The binder covers a mixed surface on the S4 RNA-binding domain of ribosomal small subunit pseudouridine synthase A from Vibrio cholerae serotype O1. A helical stretch offers leucines among charged and polar side chains, while the neighboring strands and loops present acidic residues, a glutamine and a tryptophan. The binder is an antibody Fv, made of the variable domains of a heavy chain (HC) and a light chain (LC).

Target sequence: MRLDKFLCDALGTTRKEATQLLKSGEVTVDDVVQKSGAFKLKETSCVEWQGREITLHGPRYIMMHKP

Starting design: VH: EVQLVESGGGLVQPGGSLRLSCAASGFTSSIYFMHWVRQAPGKGLEWVASIFVPLSLTSYADSVKGRFTISADTSKNTAYLQMNSLRAEDTAVYYCARKELSDDPDSLVPLGLAYWGQGTLVTVSS VL: DIQMTQSPSSLSASVGDRVTITCRASQSISYNLAWYQQKPGKAPKLLIYSASILQSGVPSRFSGSRSGTDFTLTISSLQPEDFATYYCQQLYRLYTFGQGTKVEIK

Predicted starting complex, target first:
């Protein structure tokens, strides 16, 4: 799955908003900053914003992520 | 041409509440980060809170979680910091700062806080 | 949380000196580091972003570098207007500042 599609689905964003969030440099995949929406996620990929894991099941899991 | 102006600072008793405002003018992007950064007298900078606009993605420093709430009103180009349960250690100059993003896919976006207001003083004292 | 350890806490220098200020992150933060200058009574001013990229309008005597979790701000030839306090900030996970470095006239 493309990273930008993943953010749109997980966060309920537009494609433009997802692209701008990625350009900000604040999203990581497996602790590596990813700025490209075309980046291909693996099933094991961990997508984070501000140390909070983003999942397709919504923000509830993100809020339980450790500090 | 671009400007950030904080307001709402003042003297408040411990346990009290105060709402800070950050009015923005001259900015053209609809997608941006707003931050609150504070500085106690004679001390260093401390990040307080941030919001990614137009999404309601917020983050807070541990020292203010549960007491402070950052928000934005895009129709007024204004960000807010609602401060509750104030303590003496919250005494500081509060700056708002902005990281503006661009719709241009080729533009370089600074990974830092390029725009700052001049600050508003909050004093928490009996 | 990510701690930013800035050193030295203060230094004295003369006009024309080469000045080096260091920040160490408590974990990897990639290139997500900014440097700021602050003069008394003024808001901070962004100098360097993404560890090494000079902000528009900042003199070329300022430079930044990264080696692992160690980040360095260098002023190649100190000018009278450079006496100020300097802060690093990580923007990888939250937005933690270092404690600052005051650069004073010798």
């Amino acid at each position: 799955m493309r990273l930008d599609k993943f953010l749109c689905d997980a966060l309920g964003t537009t494609r433009k908003e997802a692209t701008q969030l990625l350009k900000s440099g604040e999203v990581t995949v497996d602790d590596v900053v990813q700025k490209s929406g075309a980046f291909k996620l693996k099933e094991t990929s961990c997508v984070e914003w501000q140390g909070r894991e983003i999942t397709l099941h919504g923000p509830r899991y993100i809020m339980m992520h450790k500090p | 041409e671009v400007q950030l102006v904080e307001s709402g600072g003042g003297l408040v008793q411990p346990g009290g509440s105060l709402r800070l405002s950050c009015a923005a003018s001259g900015f053209t992007s609809s997608i941006y980060f707003m931050h609150w950064v504070r500085q106690a007298p004679g001390k260093g900078l401390e990040w307080v809170a941030s919001i990614f606009v137009p999404l309601s993605l917020t983050s807070y420093a541990d020292s203010v979680k549960g007491r402070f709430t950052i928000s934005a009103d895009t129709s007024k180009n204004t960000a807010y910091l609602q401060m509750n349960s104030l303590r003496a250690e919250d005494t500081a100059v509060y700056y708002c700062a902005r990281k503006e993003l661009s719709d241009d896919p080729d533009s370089l976006v600074p990974l830092g806080l390029a725009y700052w207001g001049q600050g508003t003083l909050v004093t928490v004292s009996s | 949380d990510i701690q930013m350890t800035q050193s030295p806490s203060s230094l004295s220098a003369s006009v024309g000196d080469r000045v080096t200020i260091t920040c160490r992150a408590s974990q990897s933060i990639s290139y997500n580091l900014a440097w700021y200058q602050q003069k008394p009574g003024k808001a901070p001013k962004l100098l360097i972003y993404s560890a090494s990229i000079l902000q528009s309008g900042v003199p070329s005597r300022f430079s930044g570098s990264r080696s692992g979790t160690d980040f360095t701000l260098t002023i190649s030839s100190l000018q009278p207007e450079d006496f100020a306090t300097y802060y690093c900030q990580q923007l990888y996970r939250l937005y933690t500042f270092g404690q600052g470095t005051k650069v004073e006239i010798k």

Numbering runs sequentially along each chain, not by an antibody scheme, and residues without an HC or LC label belong to the target. All structures and binding outcomes here are computational estimates, and none has been measured.

In the starting model, HC I31, HC F52, HC P54 and HC L55 lie along the helical side. HC F33, HC K99 and LC Y95 converge on E26, and the third LC loop reaches across to T28, D31, Q50 and G51. Each mutant is built on the best design so far, the incumbent, and compared with it.

Would you expect HC S107N with LC Y95E to destabilize the complex? Yes, it is likely destabilized, and the starting design stays. HC S107 only grazed K23, whereas LC Y95 lay against E26 and Q50 and hydrogen-bonded to both. The mutant cannot be placed reliably on the target. A carboxylate beside E26 is the natural suspect, although this pair cannot separate the two mutations.

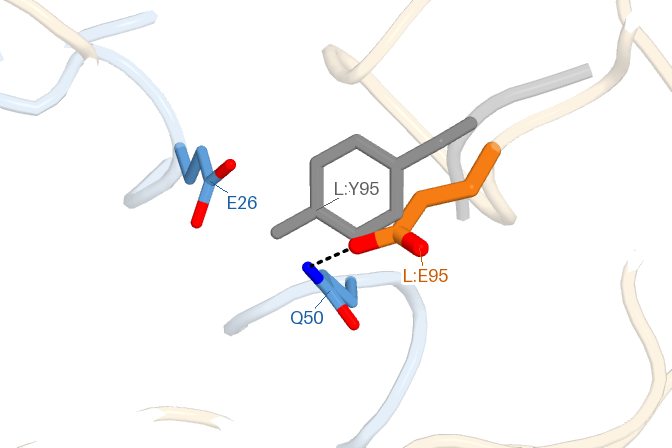
LC Y95E is shown near E26 and Q50, with the old side chain gray, the new one orange and target residues blue. The close-ups each come from a single predicted structure, whose polar contacts are dashed; a bond that most other predictions lack is treated as absent in the text.

Should HC L55I with HC L101I be considered a downgrade? No, it is a predicted upgrade and becomes the incumbent. Both mutations keep a hydrophobic side chain but move its branch closer to the backbone. In the second HC loop, HC I55 retains T13 and also reaches L11, while in the third, HC I101 eases away from Q20. Elsewhere, LC R93 gains a salt bridge to E48 and HC D103 stops packing against K16. The added hydrophobic contact may help, but neither mutation can be credited alone.

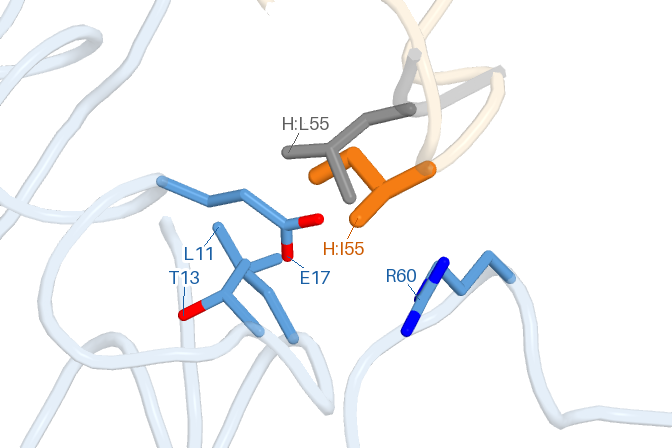
HC L55I is shown with L11, T13 and E17.

How does HC K99E stack up against the incumbent on binding? It is predicted to fall far behind. The lysine, at the base of the third HC loop, formed a salt bridge with E26, rested against S24 and hydrogen-bonded to its backbone. Glutamate leaves no dependable binding pose, plausibly because it turns attraction to E26 into repulsion and cannot donate that hydrogen bond.

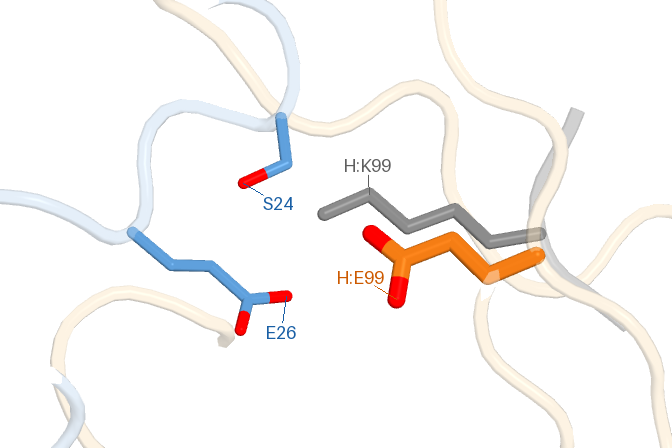
HC K99E is laid onto the earlier design's pose, beside S24 and E26.

Would HC P105G together with LC Y95S make the complex less stable? Yes, it likely would. HC position 105 skims K23 with either residue. LC S95, however, gives up the tyrosine's hydrogen bonds and scarcely reaches Q50, and HC F33 slips off E26. New contacts from HC L57 to L11 and from HC S59 to the Q50 backbone apparently fail to compensate. Glycine may also loosen its loop, so the blame remains unsettled.

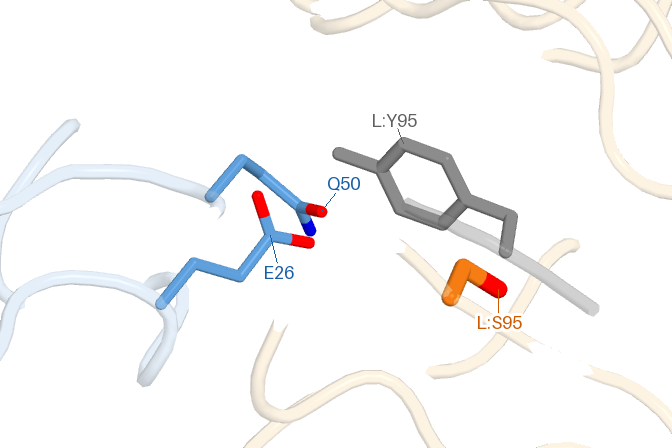
LC Y95S is shown with E26 and Q50.

Is LC R93P a step down from the incumbent? Yes, a large one in the prediction. Arginine paired with E48 and lay against G51, while proline touches T28 and Q50 instead. Proline has no charge to offer E48 and restricts the backbone, and either feature could outweigh its new packing.

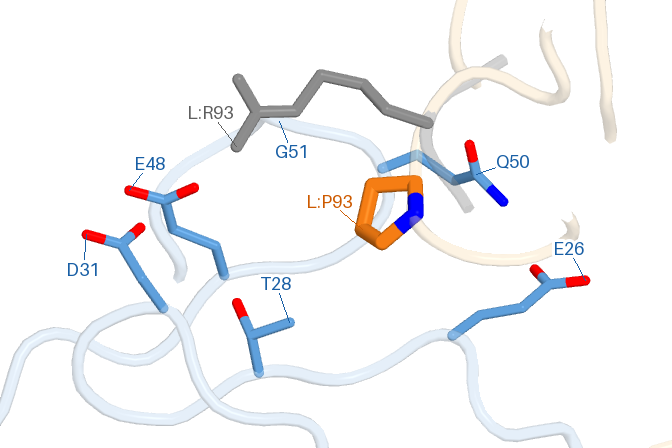
LC R93P is shown among T28, D31, E48, Q50 and G51.

Where does LC Y95E, on its own, stand against the incumbent? Behind it, in predicted binding. The tyrosine's packing and hydrogen bonds with E26 and Q50 give way to a negative charge close to E26, and HC K99 loses its bond to the S24 backbone. With the mutation isolated, repulsion between like charges is a more persuasive explanation.

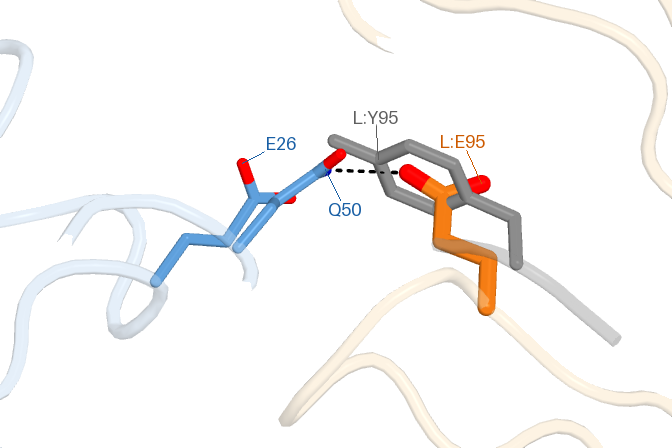
LC Y95E is shown beside E26 and Q50.

Would you expect LC R93Y to destabilize the complex? Yes, and likely by a wide margin. Tyrosine cannot reproduce the salt bridge to E48, and the mutant has no trustworthy pose to inspect. Two very different neutral residues have now fared badly here, which suggests that arginine's charge and reach matter.

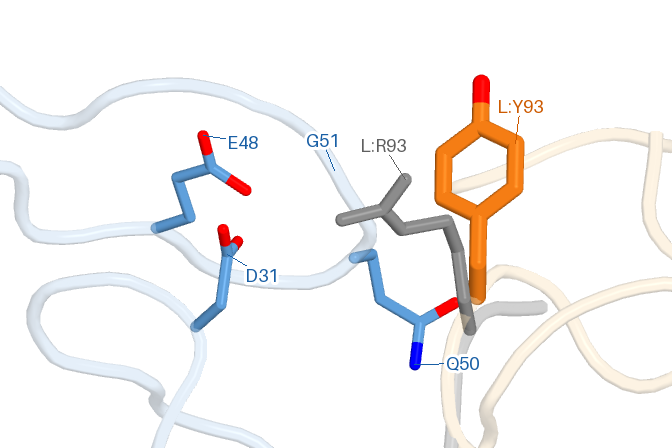
LC R93Y is shown with D31, E48, Q50 and G51.

Should we count HC F33L as a downgrade? No, it is computed to be essentially a lateral move, and the incumbent stays. In the first HC loop, phenylalanine contacted L21, S24 and E26. Leucine leans on W49 instead, while HC L57 picks up L11 and R52. One arrangement of nonpolar side chains seems able to stand in for another.

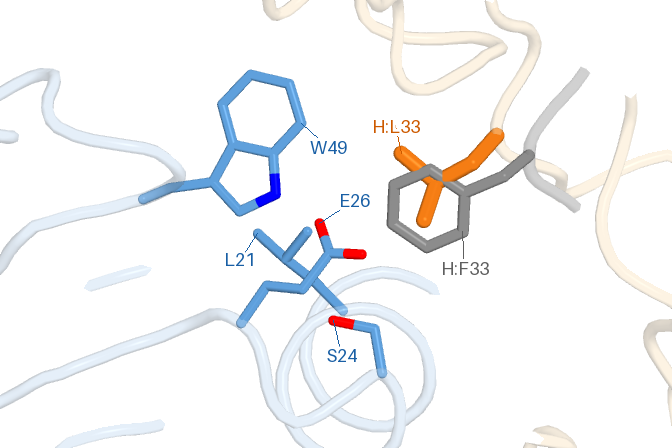
HC F33L is shown among L21, S24, E26 and W49.

How does LC Y95N compare with the incumbent on binding? It is predicted to be roughly level and is not carried forward. Asparagine only brushes E26 and Q50, where tyrosine packed and hydrogen-bonded, so the ring appears dispensable. The contacts do not explain why asparagine is tolerated when the serine mutant fell behind, though that mutant also carried HC P105G.

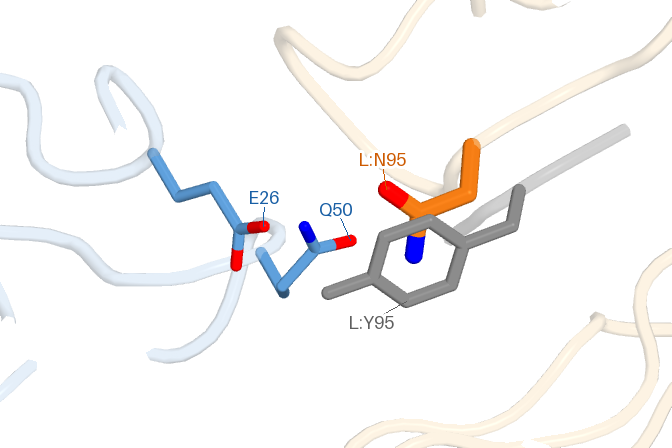
LC Y95N is shown next to E26 and Q50.

Would HC K99G combined with HC I101Y unsettle the complex? Yes, it is likely to be greatly destabilized. Glycine removes the side chain that held S24 and E26, and tyrosine adds bulk where isoleucine lightly touched Q20. No convincing pose emerges. Losing the lysine could be enough, but the tyrosine may contribute.

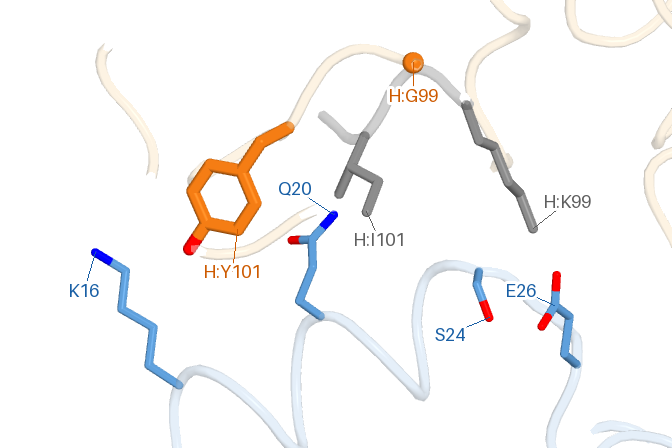
HC I101Y and HC K99G are shown with K16, Q20, S24 and E26.

Does HC L111R with LC Y31S amount to a downgrade? No, the prediction is an upgrade, and both mutations join the incumbent. HC L111 had only glancing contact with S24 and G25, and the arginine finds no lasting partner on the target. Neither does LC position 31, before or after. The gains appear elsewhere, as HC L57 meets L11 and HC L108 settles against K23 and hydrogen-bonds through its backbone to K35. An indirect effect on loop shape is plausible, from either mutation or both.

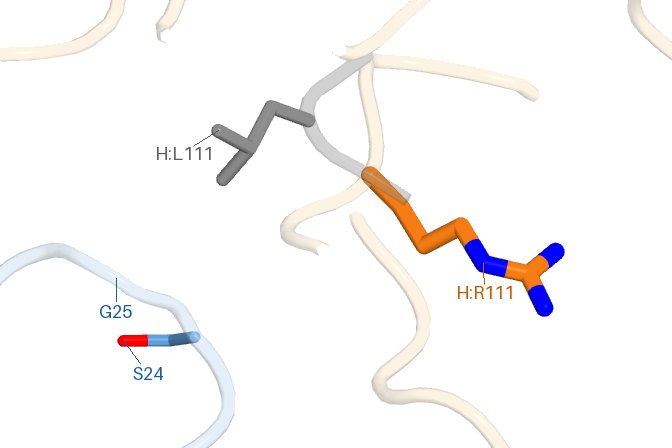
HC L111R is shown with S24 and G25.

How does HC P54R measure up on binding? It is predicted to trail the incumbent. Proline sat against E17, and arginine hardly touches that residue, even though their charges are opposite. HC P110 gains contact with G25 and K35 without rescuing the mutant. Proline's compact, rigid ring may suit this turn, and a nearby opposite charge does not guarantee a salt bridge.

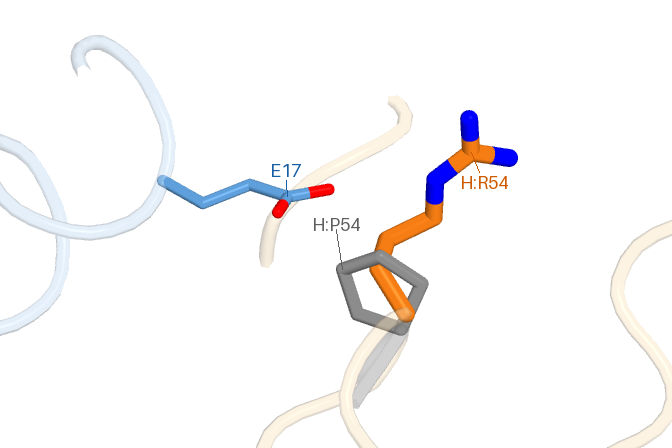
HC P54R is shown beside E17.

Would you expect HC F52L to cost the complex stability? Yes, likely a great deal. Either side chain contacts L21, but in the mutant HC F33 loses L21 and HC I31 loses K16. The broad aromatic ring may therefore support the neighboring loop as well as cover the target's leucine.

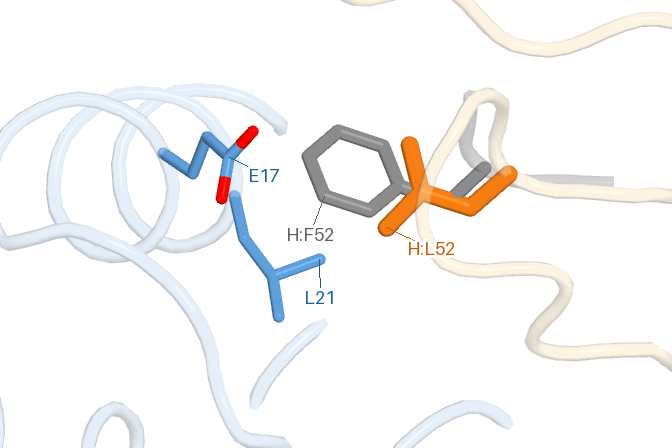
HC F52L is shown with E17 and L21.

Should HC K99S with HC L108W be judged a downgrade? Yes, a severe one is predicted. Serine makes no steady contact, so the E26 salt bridge and the bond to the S24 backbone disappear, and HC F33 also leaves E26. Tryptophan still touches K35 but gives up the backbone hydrogen bond to it and the contact with K23. Both mutations remove interactions, although every mutant lacking HC K99 has fallen far behind.

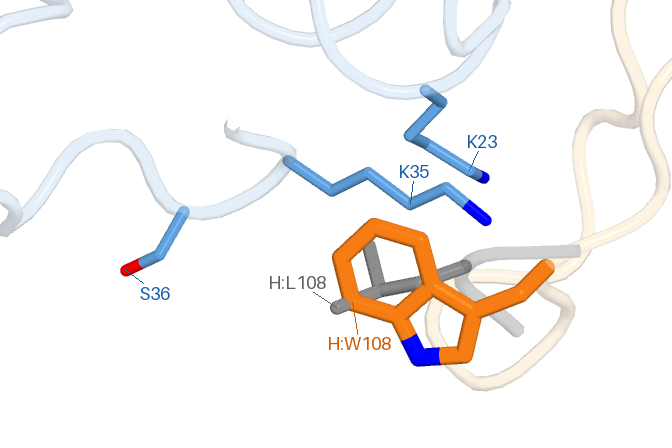
HC L108W is shown with K23, K35 and S36.

How does HC S59F with LC L94T stack up against the incumbent? Behind it, in modelled binding. Phenylalanine meets W49 and Q50, just as serine did. Threonine preserves the backbone hydrogen bond to Q50 but lacks leucine's packing there, and HC T58 loses its backbone bond to R52. The added bulk finds no new partner, and either lost interaction could account for the decline.

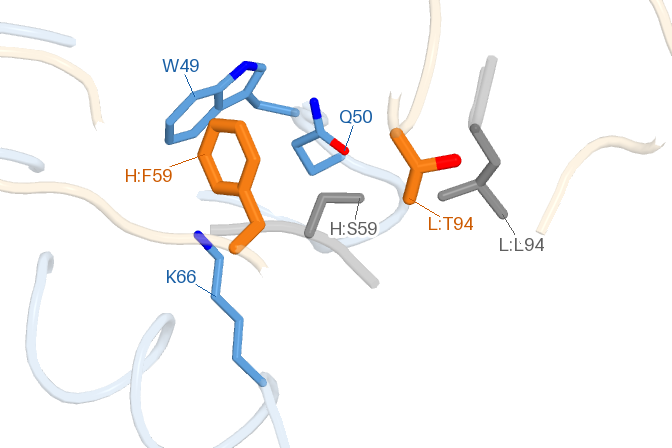
HC S59F and LC L94T are shown around W49 and Q50.

Would HC F33N with HC P54A destabilize the complex? Yes, likely to a large degree. Asparagine hydrogen-bonds to E26 but surrenders phenylalanine's packing across L21, S24, E26 and W49. Alanine scarcely reaches E17, where proline rested. HC I31 also lifts off K16 and E17, and HC I101 off Q20. A polar bond seems a poor trade for so much packing, though the two mutations' shares are unknown.

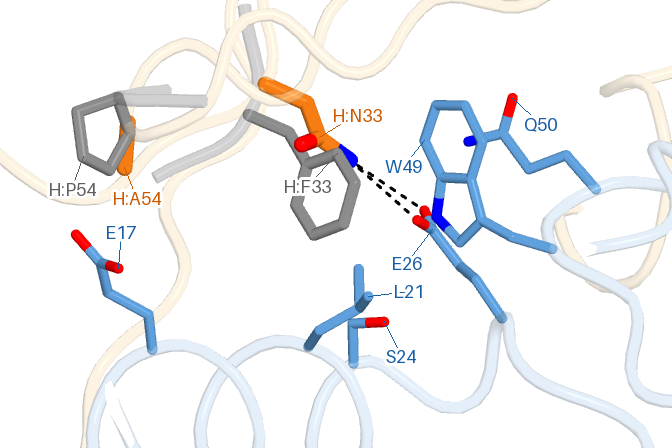
HC F33N and HC P54A are shown with E17, L21, S24, E26 and W49.

Is LC L91F a downgrade from the incumbent? No, it is a predicted upgrade and takes over as incumbent. Leucine only skirted E26 and Q50, whereas LC F91 hydrogen-bonds to Q50 through its backbone. HC P110 now lies against S24, G25 and K35, although HC F33 loses packing with L21, HC S59 with Q50 and HC L108 with K23. Since the new bond comes from the main chain, the ring probably helps by adjusting how the loops sit.

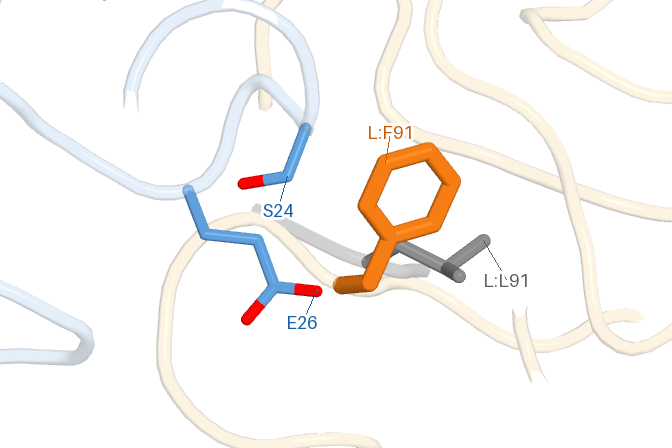
LC L91F is shown with S24 and E26.

Where does HC P110I land on binding? It is computed to be behind the incumbent, so proline stays. Of proline's partners S24, G25 and K35, isoleucine keeps only G25. HC K99 also stops packing against S24, though HC F33 regains L21. Proline may hold the third HC loop in a shape that follows this part of the target.

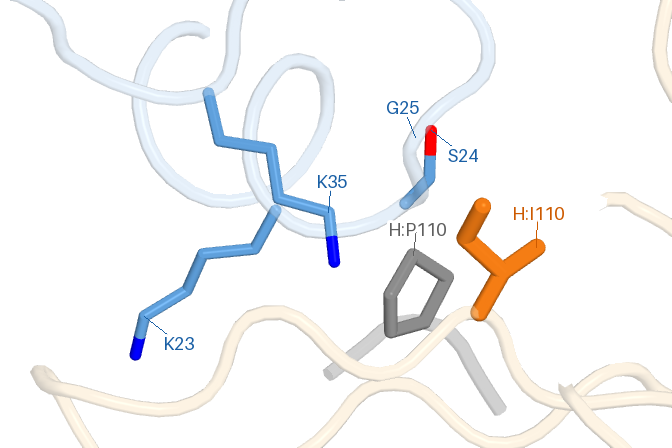
HC P110I is shown with K23, S24, G25 and K35.

The best design overall carries HC L55I, HC L101I, HC L111R, LC Y31S and LC L91F. It is predicted to bind far better than the starting design, and its interface is modelled with confidence.

Final design: VH: EVQLVESGGGLVQPGGSLRLSCAASGFTSSIYFMHWVRQAPGKGLEWVASIFVPISLTSYADSVKGRFTISADTSKNTAYLQMNSLRAEDTAVYYCARKEISDDPDSLVPRGLAYWGQGTLVTVSS VL: DIQMTQSPSSLSASVGDRVTITCRASQSISSNLAWYQQKPGKAPKLLIYSASILQSGVPSRFSGSRSGTDFTLTISSLQPEDFATYYCQQFYRLYTFGQGTKVEIK

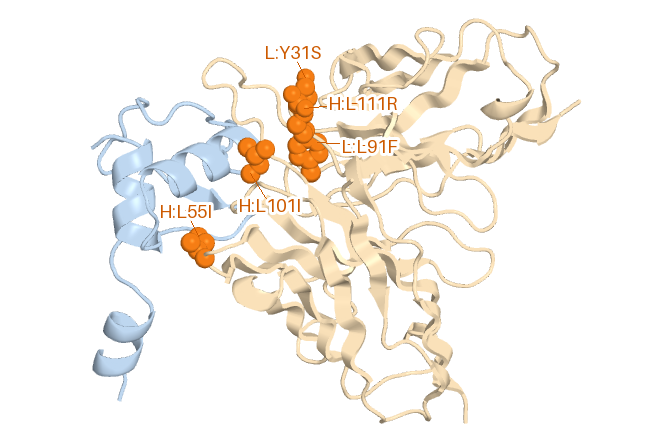
The whole final complex is shown with the target pale blue, the binder pale orange and the side chains that differ from the start as orange spheres.

What, then, does this target want from a binder? The predictions favor long, positively charged side chains at its acidic sites: HC K99 against E26 and the S24 backbone, and LC R93 against E48 and D31. Along the helical side they favor close nonpolar packing, with aromatic HC F52 on L21, compact HC P54 on E17, and HC I55 and HC L57 around L11. HC position 33 accepts either phenylalanine or leucine near W49.

Around Q50, they favor backbone hydrogen bonds from the third LC loop, with phenylalanine at LC position 91 and neutral tyrosine or asparagine at LC position 95. Loop shape appears to count too, given the preference for HC P110 over isoleucine and the joint gain from HC R111 and LC S31, neither of which steadily touches the target.

The predictions weigh against placing a negative charge beside E26, removing either of those salt-bridging side chains, shrinking HC F52 to leucine, or replacing the prolines at HC positions 54 and 110 with larger residues.